# Nanobody design against aspartate 1-decarboxylase

Aspartate 1-decarboxylase makes beta-alanine, a precursor of pantothenate. The site addressed here spans strands and loops, mixing acidic side chains with exposed hydrophobic ones.

Target sequence: MLMNMLRSLLKSKIHRATVTGGDVNYIGSITIDKKLMDLVDLWSGEEVLVVDNTNGERLVTYAIEGEENSGVIFMNGAAAHKIKKGDSITIIAFAQSETRIKSKVILVGKDNKFVNFLGE

Starting nanobody: QVQLVESGGGLVQPGGSLRLSCVASGFTSRIYRMNWFRQAPGKEREFVAGVIGSEGTTYYADSVKGRFTVSRDDAKNTVYLQMNSLKPEDTGVYYCKRVDLGSLRYLWGQGTQVTVSS

Co-folded model of the target and the binder:
């Protein structure tokens, strides 16, 4: 049996979403419109890297589903200290894989609506 | 026992208004998301409006923006949906859904019928 290298590969990316709110008193996570999660194959509970395009902050949390087609992107818990309403963010998930995978990357626009797939 | 009860539905002419209420009982947490959905005959249940966070951040489906307003009265454990400028396509059963953001468990109400017809 050949030994394969396990790599952390880009799986899911939601590019340039707008943060719609946050509450430091909520349990740590990021609430994401389920339509966007489905488009990029992101599951509730999945670990995400959140990069704030507005202020340069980055943090790790996990995704939970918000209502489909609501446009919600809501920072729950400590993440709300760093990532504020109105900020432009990119939400990224990786997969561990021995083989190449095809990532799903989307651009969102006004009201966090899907615009188009990016690359691959 | 926890429960959600919708009320305020009815028959109204196009252009009219209705105010729906969703009364929650048996819940002790204020860490929740509350949403309104509707279901027209032969269609899937669709998101209408919602509220989240202690400051009451609101969200609306495109089809109801500017016509519907969701609000929350924590003292009465009630979430409202004010529906103005009603159209025949707003007809359906309106449900409230409460999601506890600690456990991620949720509950649906039983629904209230809204009929917009001339």
């Amino acid at each position: 049996m050949l030994m394969n290298m396990l790599r952390s590969l880009l799986k899911s990316k939601i590019h340039r979403a707008t943060v719609t709110g946050g509450d430091v008193n909520y349990i740590g996570s990021i609430t994401i419109d389920k339509k966007l999660m489905d488009l990029v194959d992101l599951w509730s509970g999945e670990e995400v890297l959140v990069v704030d395009n507005t202020n340069g902050e980055r943090l790790v949390t996990y995704a939970i589903e918000g209502e489909e087609n609501s446009g919600v992107i809501f920072m729950n818990g400590a993440a709300a200290h760093k990532i504020k309403k109105g900020d432009s963010i990119t939400i990224i998930a990786f997969a561990q894989s021995e083989t190449r995978i095809k990532s799903k990357v989307i651009l969102v626009g006004k009201d966090n609506k899907f615009v188009n797939f990016l690359g691959e | 026992q926890v429960q959600l009860v919708e009320s305020g539905g009815g028959l109204v002419q196009p252009g009219g208004s209705l105010r729906l209420s969703c009364v929650a009982s048996g819940f002790t947490s204020r860490i929740y998301r509350m949403n309104w959905f509707r279901q027209a005959p032969g269609k899937e249940r669709e998101f209408v409006a919602g509220v989240i966070g202690s400051e009451g951040t609101t969200y609306y489906a495109d089809s109801v923006k500017g016509r519907f307003t969701v609000s929350r009265d924590d003292a009465k454990n009630t979430v409202y949906l004010q529906m103005n400028s009603l159209k025949p396509e707003d007809t359906g059963v309106y449900y409230c859904k409460r999601v506890d953001l600690g456990s991620l468990r949720y509950l649906w109400g039983q629904g209230t019928q809204v009929t917009v017809s001339s």

Numbering is sequential along each chain and follows no antibody scheme. In the starting model, binder R33, N35, F37, F47 and K97 surround target E67, while all three CDR loops touch target Y26. The structures and the direction of every binding change are computed, and none has been checked by experiment. Each mutant is made from and compared with the baseline, the best design so far, and every swap is in the binder.

## I52->F and S54->H

With I52->F and S54->H in CDR2, predicted affinity is lower. I52 rests against target Y26 and F74, while S54 hydrogen bonds to target D23. The larger rings may crowd these contacts, but the mutant has no reliable pose to show it.

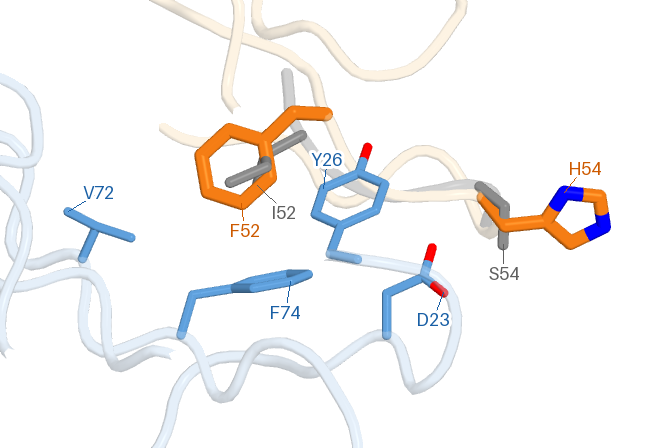
I52->F and S54->H near target D23, Y26 and F74, with old side chains gray, new ones orange and target residues blue. In every panel, a dashed line is a polar contact in that particular model; a bond that most other predictions lack is treated as absent in the text.

## Y59->S and L104->I

The mutant carrying Y59->S in CDR2 and L104->I in CDR3 is predicted to bind worse. Y59 hydrogen bonds to target T20 and lies against target V72, and L104 meets target I64. The new contacts are uncertain. Serine probably cannot cover the surface that tyrosine does, though isoleucine's different branching could also matter.

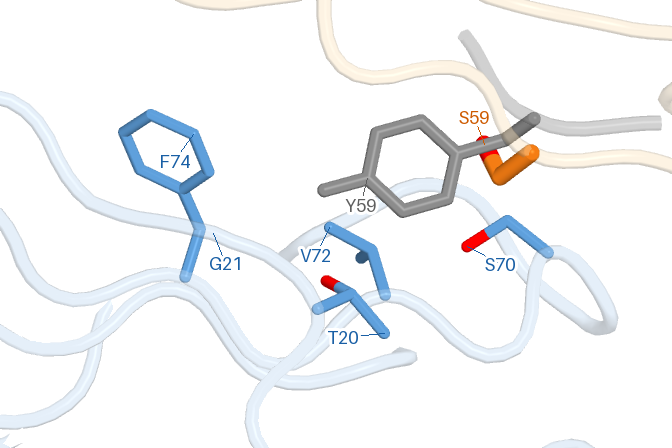
Y59->S beside target T20, S70 and V72.

## I31->V and N35->R

Pairing I31->V with N35->R in CDR1 is computed to be unfavorable. I31 touches target Y26, and N35 hydrogen bonds to target E67. Arginine suits that glutamate in charge but may be too long for the space around it, while valine offers less surface. No dependable pose emerges to test either idea.

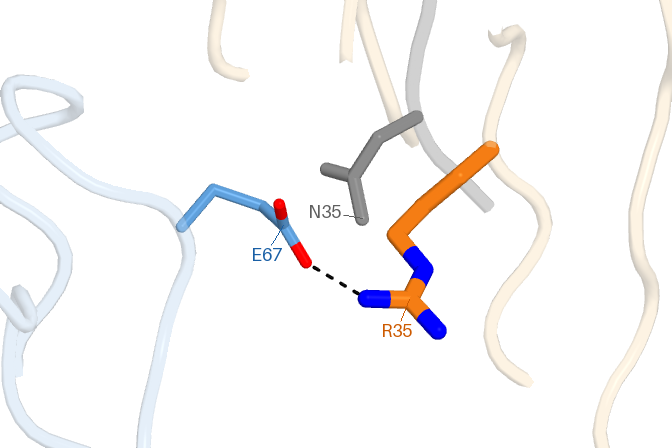
N35->R next to target E67.

## R33->D and S54->K

Predicted affinity decreases with R33->D in CDR1 and S54->K in CDR2. R33 forms a salt bridge with target E67 and hydrogen bonds to the backbone of target E65. The mutant cannot be placed confidently, but aspartate would plausibly repel the glutamate, and lysine may not reproduce serine's short-range bond to target D23.

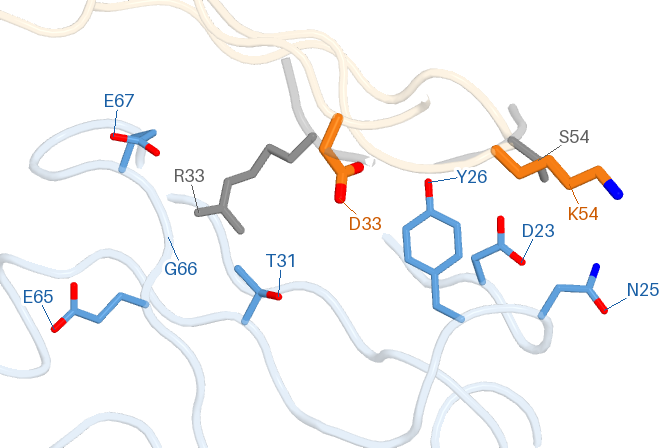
R33->D and S54->K overlaid on the baseline pose, near target D23, E65 and E67.

## K97->R

The CDR3 swap K97->R is expected to enhance affinity, and this mutant becomes the baseline. Both side chains form a salt bridge with target E67, though arginine's flat guanidinium group may pair better with the carboxylate.

Other contacts shift too. Binder Y32 trades its backbone hydrogen bond to target Y26 for packing against it, and gains hydrogen bonds to target T31 and N76. Binder I31 and I52 stop packing against target Y26. The benefit may therefore be partly indirect.

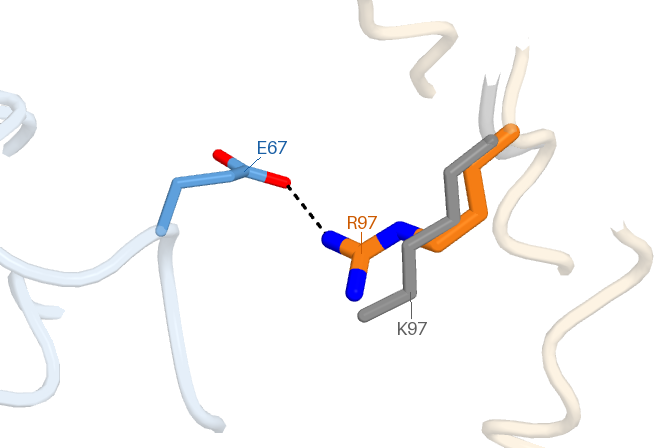
K97->R alongside target E67.

## R30->K and Y32->R

Predicted affinity is much lower after R30->K and Y32->R in CDR1. In the baseline, both residues lean on target Y26. R30 also hydrogen bonds to the backbone of target N25, and Y32 to target T31 and N76. A flexible cation may be a poor substitute for tyrosine's ring and hydroxyl, but the mutant's pose is unresolved and neither swap is isolated.

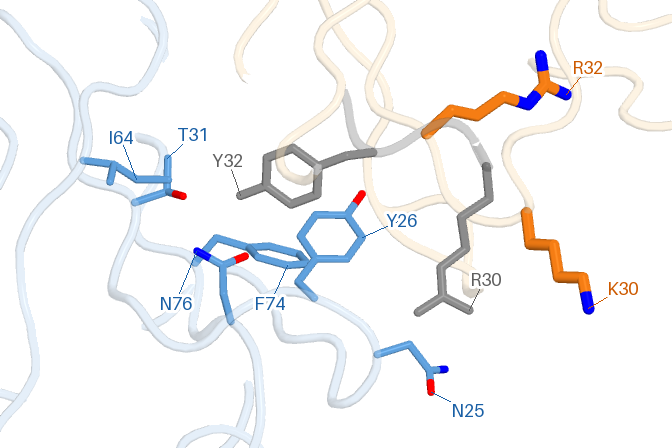
R30->K and Y32->R among target N25, Y26, T31 and N76.

## I31->Q and G102->P

With I31->Q in CDR1 and G102->P in CDR3, the nanobody is predicted to bind better, and both swaps join R97 in the baseline. I31 has only a backbone hydrogen bond to target Y26, whereas Q31 packs against that residue and hydrogen bonds to the backbone of target N25 and I27. G102 scarcely reaches target I27, but P102 sits against it and may also stiffen CDR3. Either swap could supply the gain.

Elsewhere, binder G53 gains a backbone hydrogen bond to target Y26, binder T57 meets target F74, and binder L104 reaches target E65. Binder Y32 gives up the contacts it acquired with K97->R.

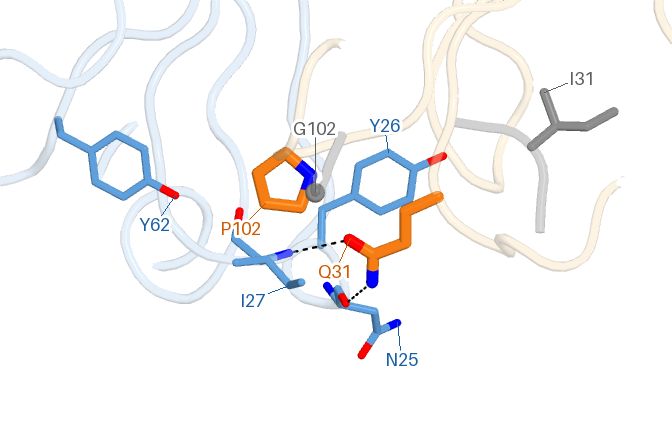
I31->Q and G102->P near target N25, Y26 and I27, with the previous binder overlaid on the new pose.

## I52->L and L104->F

Together, I52->L in CDR2 and L104->F in CDR3 are expected to reduce affinity. L52 keeps target F74 and adds target Y26, while F104 keeps target I64 but loses target E65. Binder Y59 moves from target E67 to target T20, and binder T57 leaves target F74. These losses may outweigh the additions, suggesting that shape matters even among hydrophobic side chains.

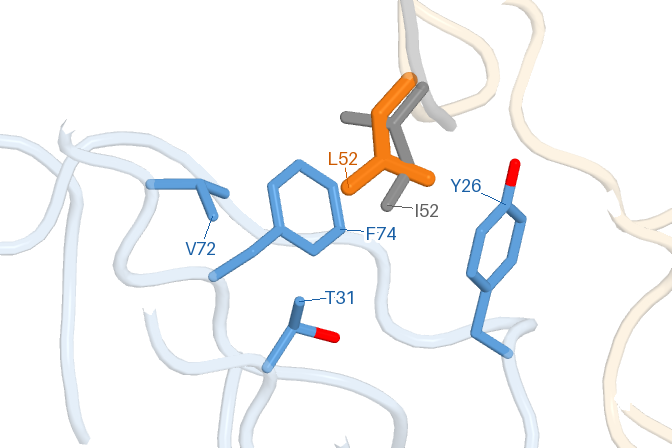
I52->L beside target Y26, V72 and F74.

## Y59->E

On its own, Y59->E in CDR2 is computed to be strongly unfavorable. The baseline tyrosine hydrogen bonds to target E67 and spreads across target E67, S70 and V72. The mutant yields no trustworthy pose. Glutamate removes the ring and brings negative charge near the target's carboxylate, and both effects probably hurt.

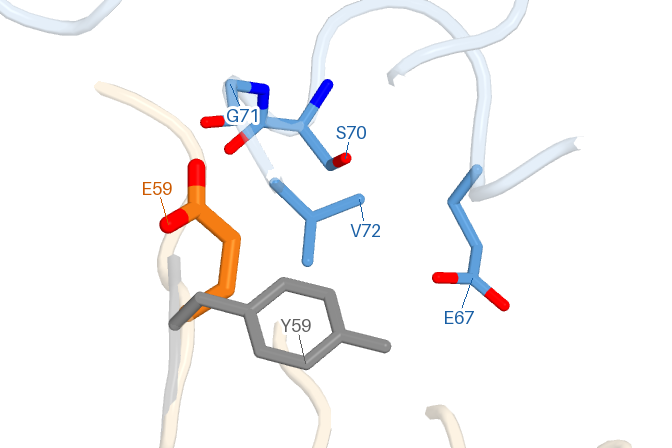
Y59->E overlaid on the baseline pose, near target E67, S70 and V72.

## N35->D and P102->T

Predicted affinity decreases sharply with N35->D in CDR1 and P102->T in CDR3. Aspartate turns a hydrogen bond partner of target E67 into a like charge, and threonine replaces the rigid ring resting on target I27. Repulsion is a likely cause, but the new contacts are unknown and the swaps' effects cannot be separated.

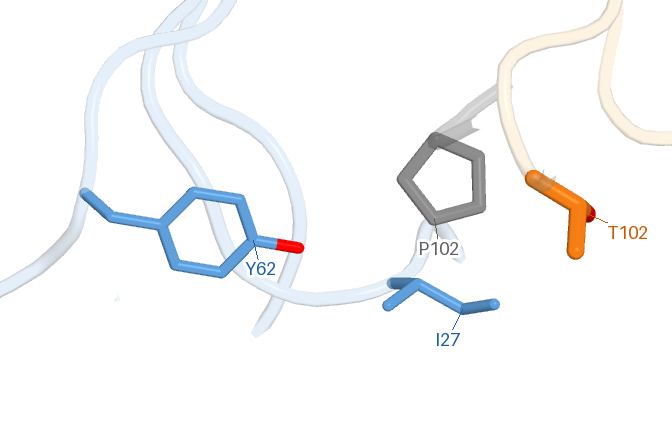
P102->T overlaid on the baseline pose, beside target I27 and Y62.

## Y32->S and I52->R

Combining Y32->S in CDR1 with I52->R in CDR2 gives a mutant predicted to bind far worse. Y32 only grazes target Y26 in this baseline, while I52 lies against target F74. A long, charged arginine may fit poorly on that nonpolar surface, and losing tyrosine could reshape CDR1. Without a credible pose, both remain conjecture.

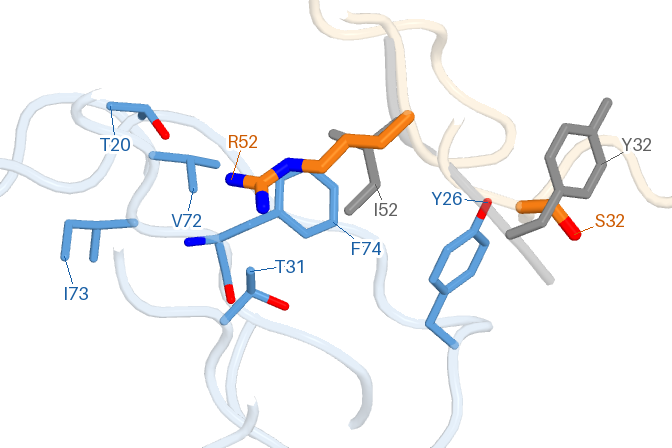
Y32->S and I52->R overlaid on the baseline pose, near target Y26, V72 and F74.

## N35->H and I52->Y

The swaps N35->H in CDR1 and I52->Y in CDR2 are expected to reduce affinity greatly. Rings replace the compact side chains that meet target E67 and F74, respectively. The mutant's placement is uncertain, but crowding would agree with the earlier mutants that enlarge these positions.

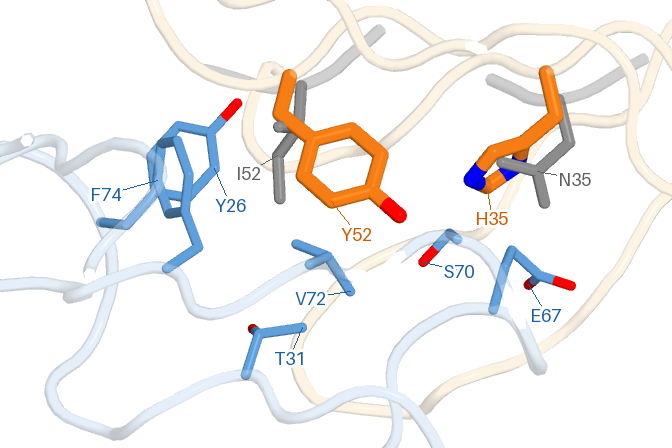
N35->H and I52->Y near target Y26, E67 and F74.

## S54->T and T58->S

Predicted affinity is lower with S54->T and T58->S in CDR2. T54 preserves serine's hydrogen bonding to target D23, and neither residue at binder position 58 touches the target steadily. Neighboring binder Y59, however, loses its hydrogen bond and packing with target E67, so the cost may be indirect.

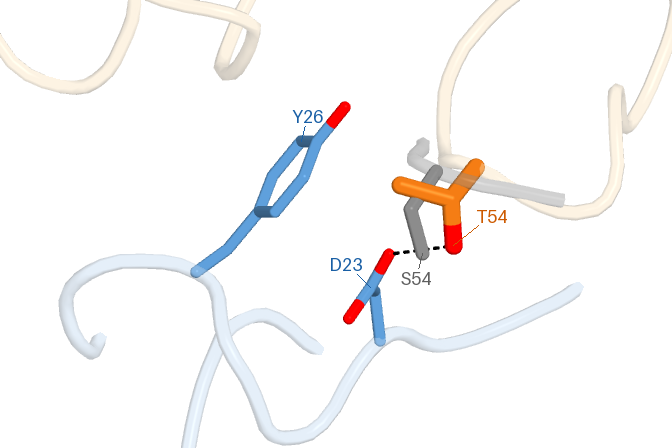
S54->T beside target D23 and Y26.

## Q31->I and S54->T

The CDR1 reversion Q31->I, made with S54->T in CDR2, is computed to be unfavorable. Isoleucine loses glutamine's bonds to the backbone of target N25 and I27, leaving a backbone hydrogen bond to target Y26. T54 holds target D23 and adds a backbone hydrogen bond to target Y26.

Binder Y32 regains target Y26, T31 and N76, while binder G53, T57 and L104 lose the contacts that arrived with Q31 and P102. Since P102 remains, Q31 seems to support that arrangement, although S54->T may share responsibility for the result.

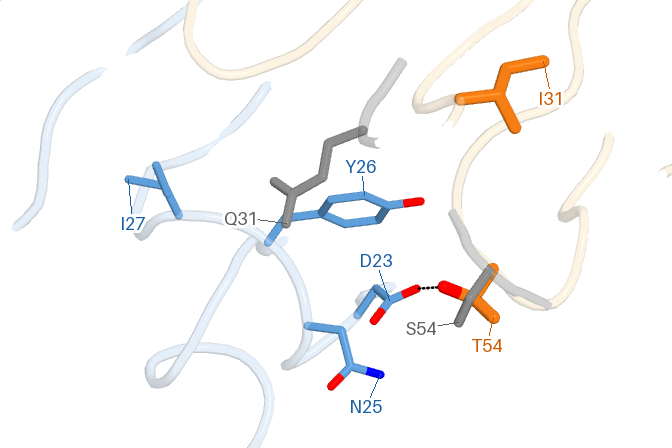
Q31->I and S54->T among target D23, N25, Y26 and I27.

## R33->K

With only R33->K in CDR1, the nanobody is predicted to bind much worse. R33 packs against target E67, forms a salt bridge with it and hydrogen bonds to the backbone of target E65. Lysine keeps the charge yet gives no convincing pose, which suggests that arginine's reach and broad hydrogen bonding group are needed to engage both.

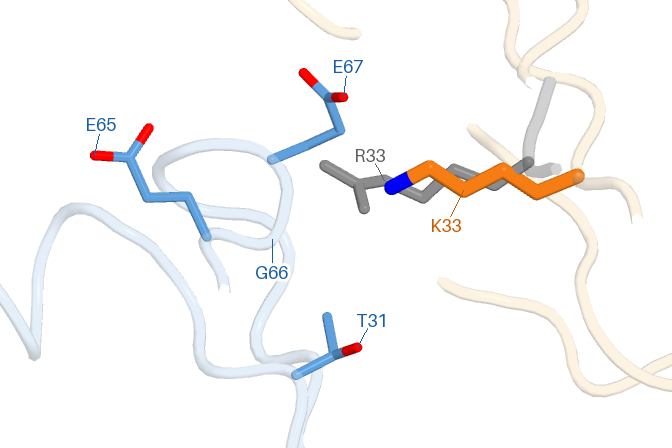
R33->K near target E65, G66 and E67.

## Q31->I and Y59->R

Q31->I in CDR1 and Y59->R in CDR2 bring a large decrease in predicted affinity. They remove the amide that bonds to target N25 and I27 and the ring covering target E67, S70 and V72. No firm pose shows what replaces these contacts. Mutants with serine, glutamate or arginine at binder position 59 all lose ground, hinting that the ring matters more than charge.

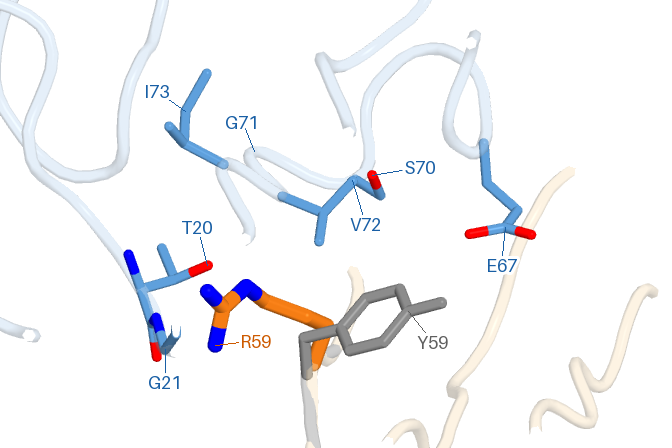
Y59->R overlaid on the baseline pose, near target T20, E67, S70 and V72.

## R30->K and L101->M

Predicted affinity increases with R30->K in CDR1 and L101->M in CDR3, and both are kept. K30, like R30 in this baseline, only brushes target Y26, and M101 packs against that ring as L101 does. Flexible methionine may fit it more closely, but the contacts do not explain the gain. Tolerance of K30 here points toward Y32->R in the earlier pairing, although the baseline differs.

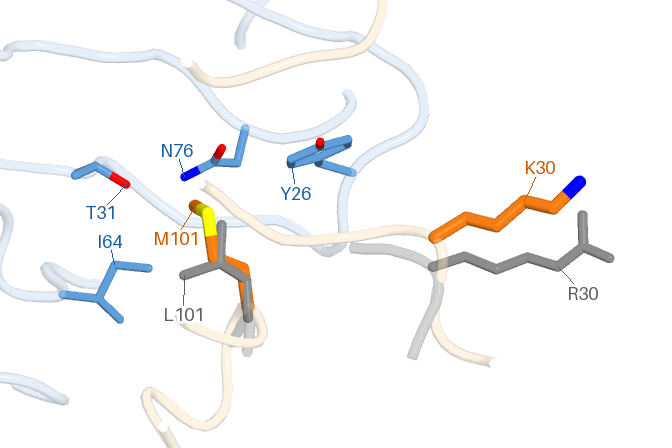
R30->K and L101->M near target Y26, T31, I64 and N76.

## R30->K, I31->Q, K97->R, L101->M and G102->P together

The best design overall carries these five swaps. It is predicted to bind far better than the starting nanobody, and its interface is modelled with confidence.

Final sequence: QVQLVESGGGLVQPGGSLRLSCVASGFTSKQYRMNWFRQAPGKEREFVAGVIGSEGTTYYADSVKGRFTVSRDDAKNTVYLQMNSLKPEDTGVYYCRRVDMPSLRYLWGQGTQVTVSS

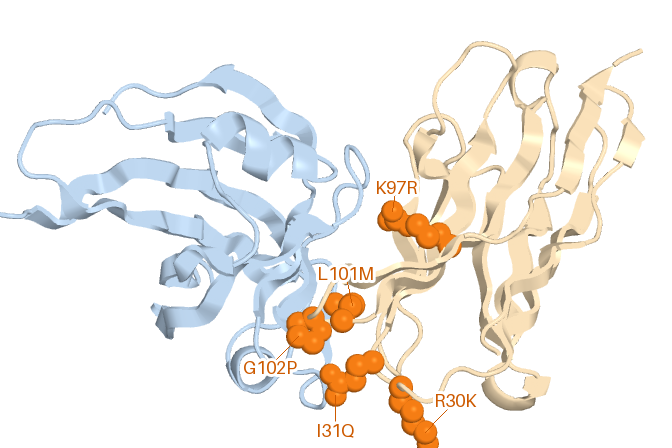
The whole final complex, with the target pale blue, the binder pale orange and side chains that differ from the start as orange spheres.

## What this target wants from a binder

The predictions favor surrounding target E67 with positive charge and hydrogen bond donors: arginine at binder positions 33 and 97, a compact asparagine at 35 and tyrosine at 59, with framework F37 and F47 packed alongside. Single swaps support R33, R97 and Y59 directly, while the other preferences rest on paired swaps or modelled contacts.

At the target loop from N25 to I27, the favored binder has glutamine at 31 to reach the backbone, with methionine at 101 and proline at 102 for nonpolar packing. It also keeps I52 against target F74, a small polar S54 at target D23, and L104 against target I64 and E65.

The predictions argue against acidic side chains near target E67, bulky ones at binder positions 35 and 52, and loss of the ring at 59. Even swaps that preserve charge need care, since arginine is computed to outperform lysine at both 33 and 97.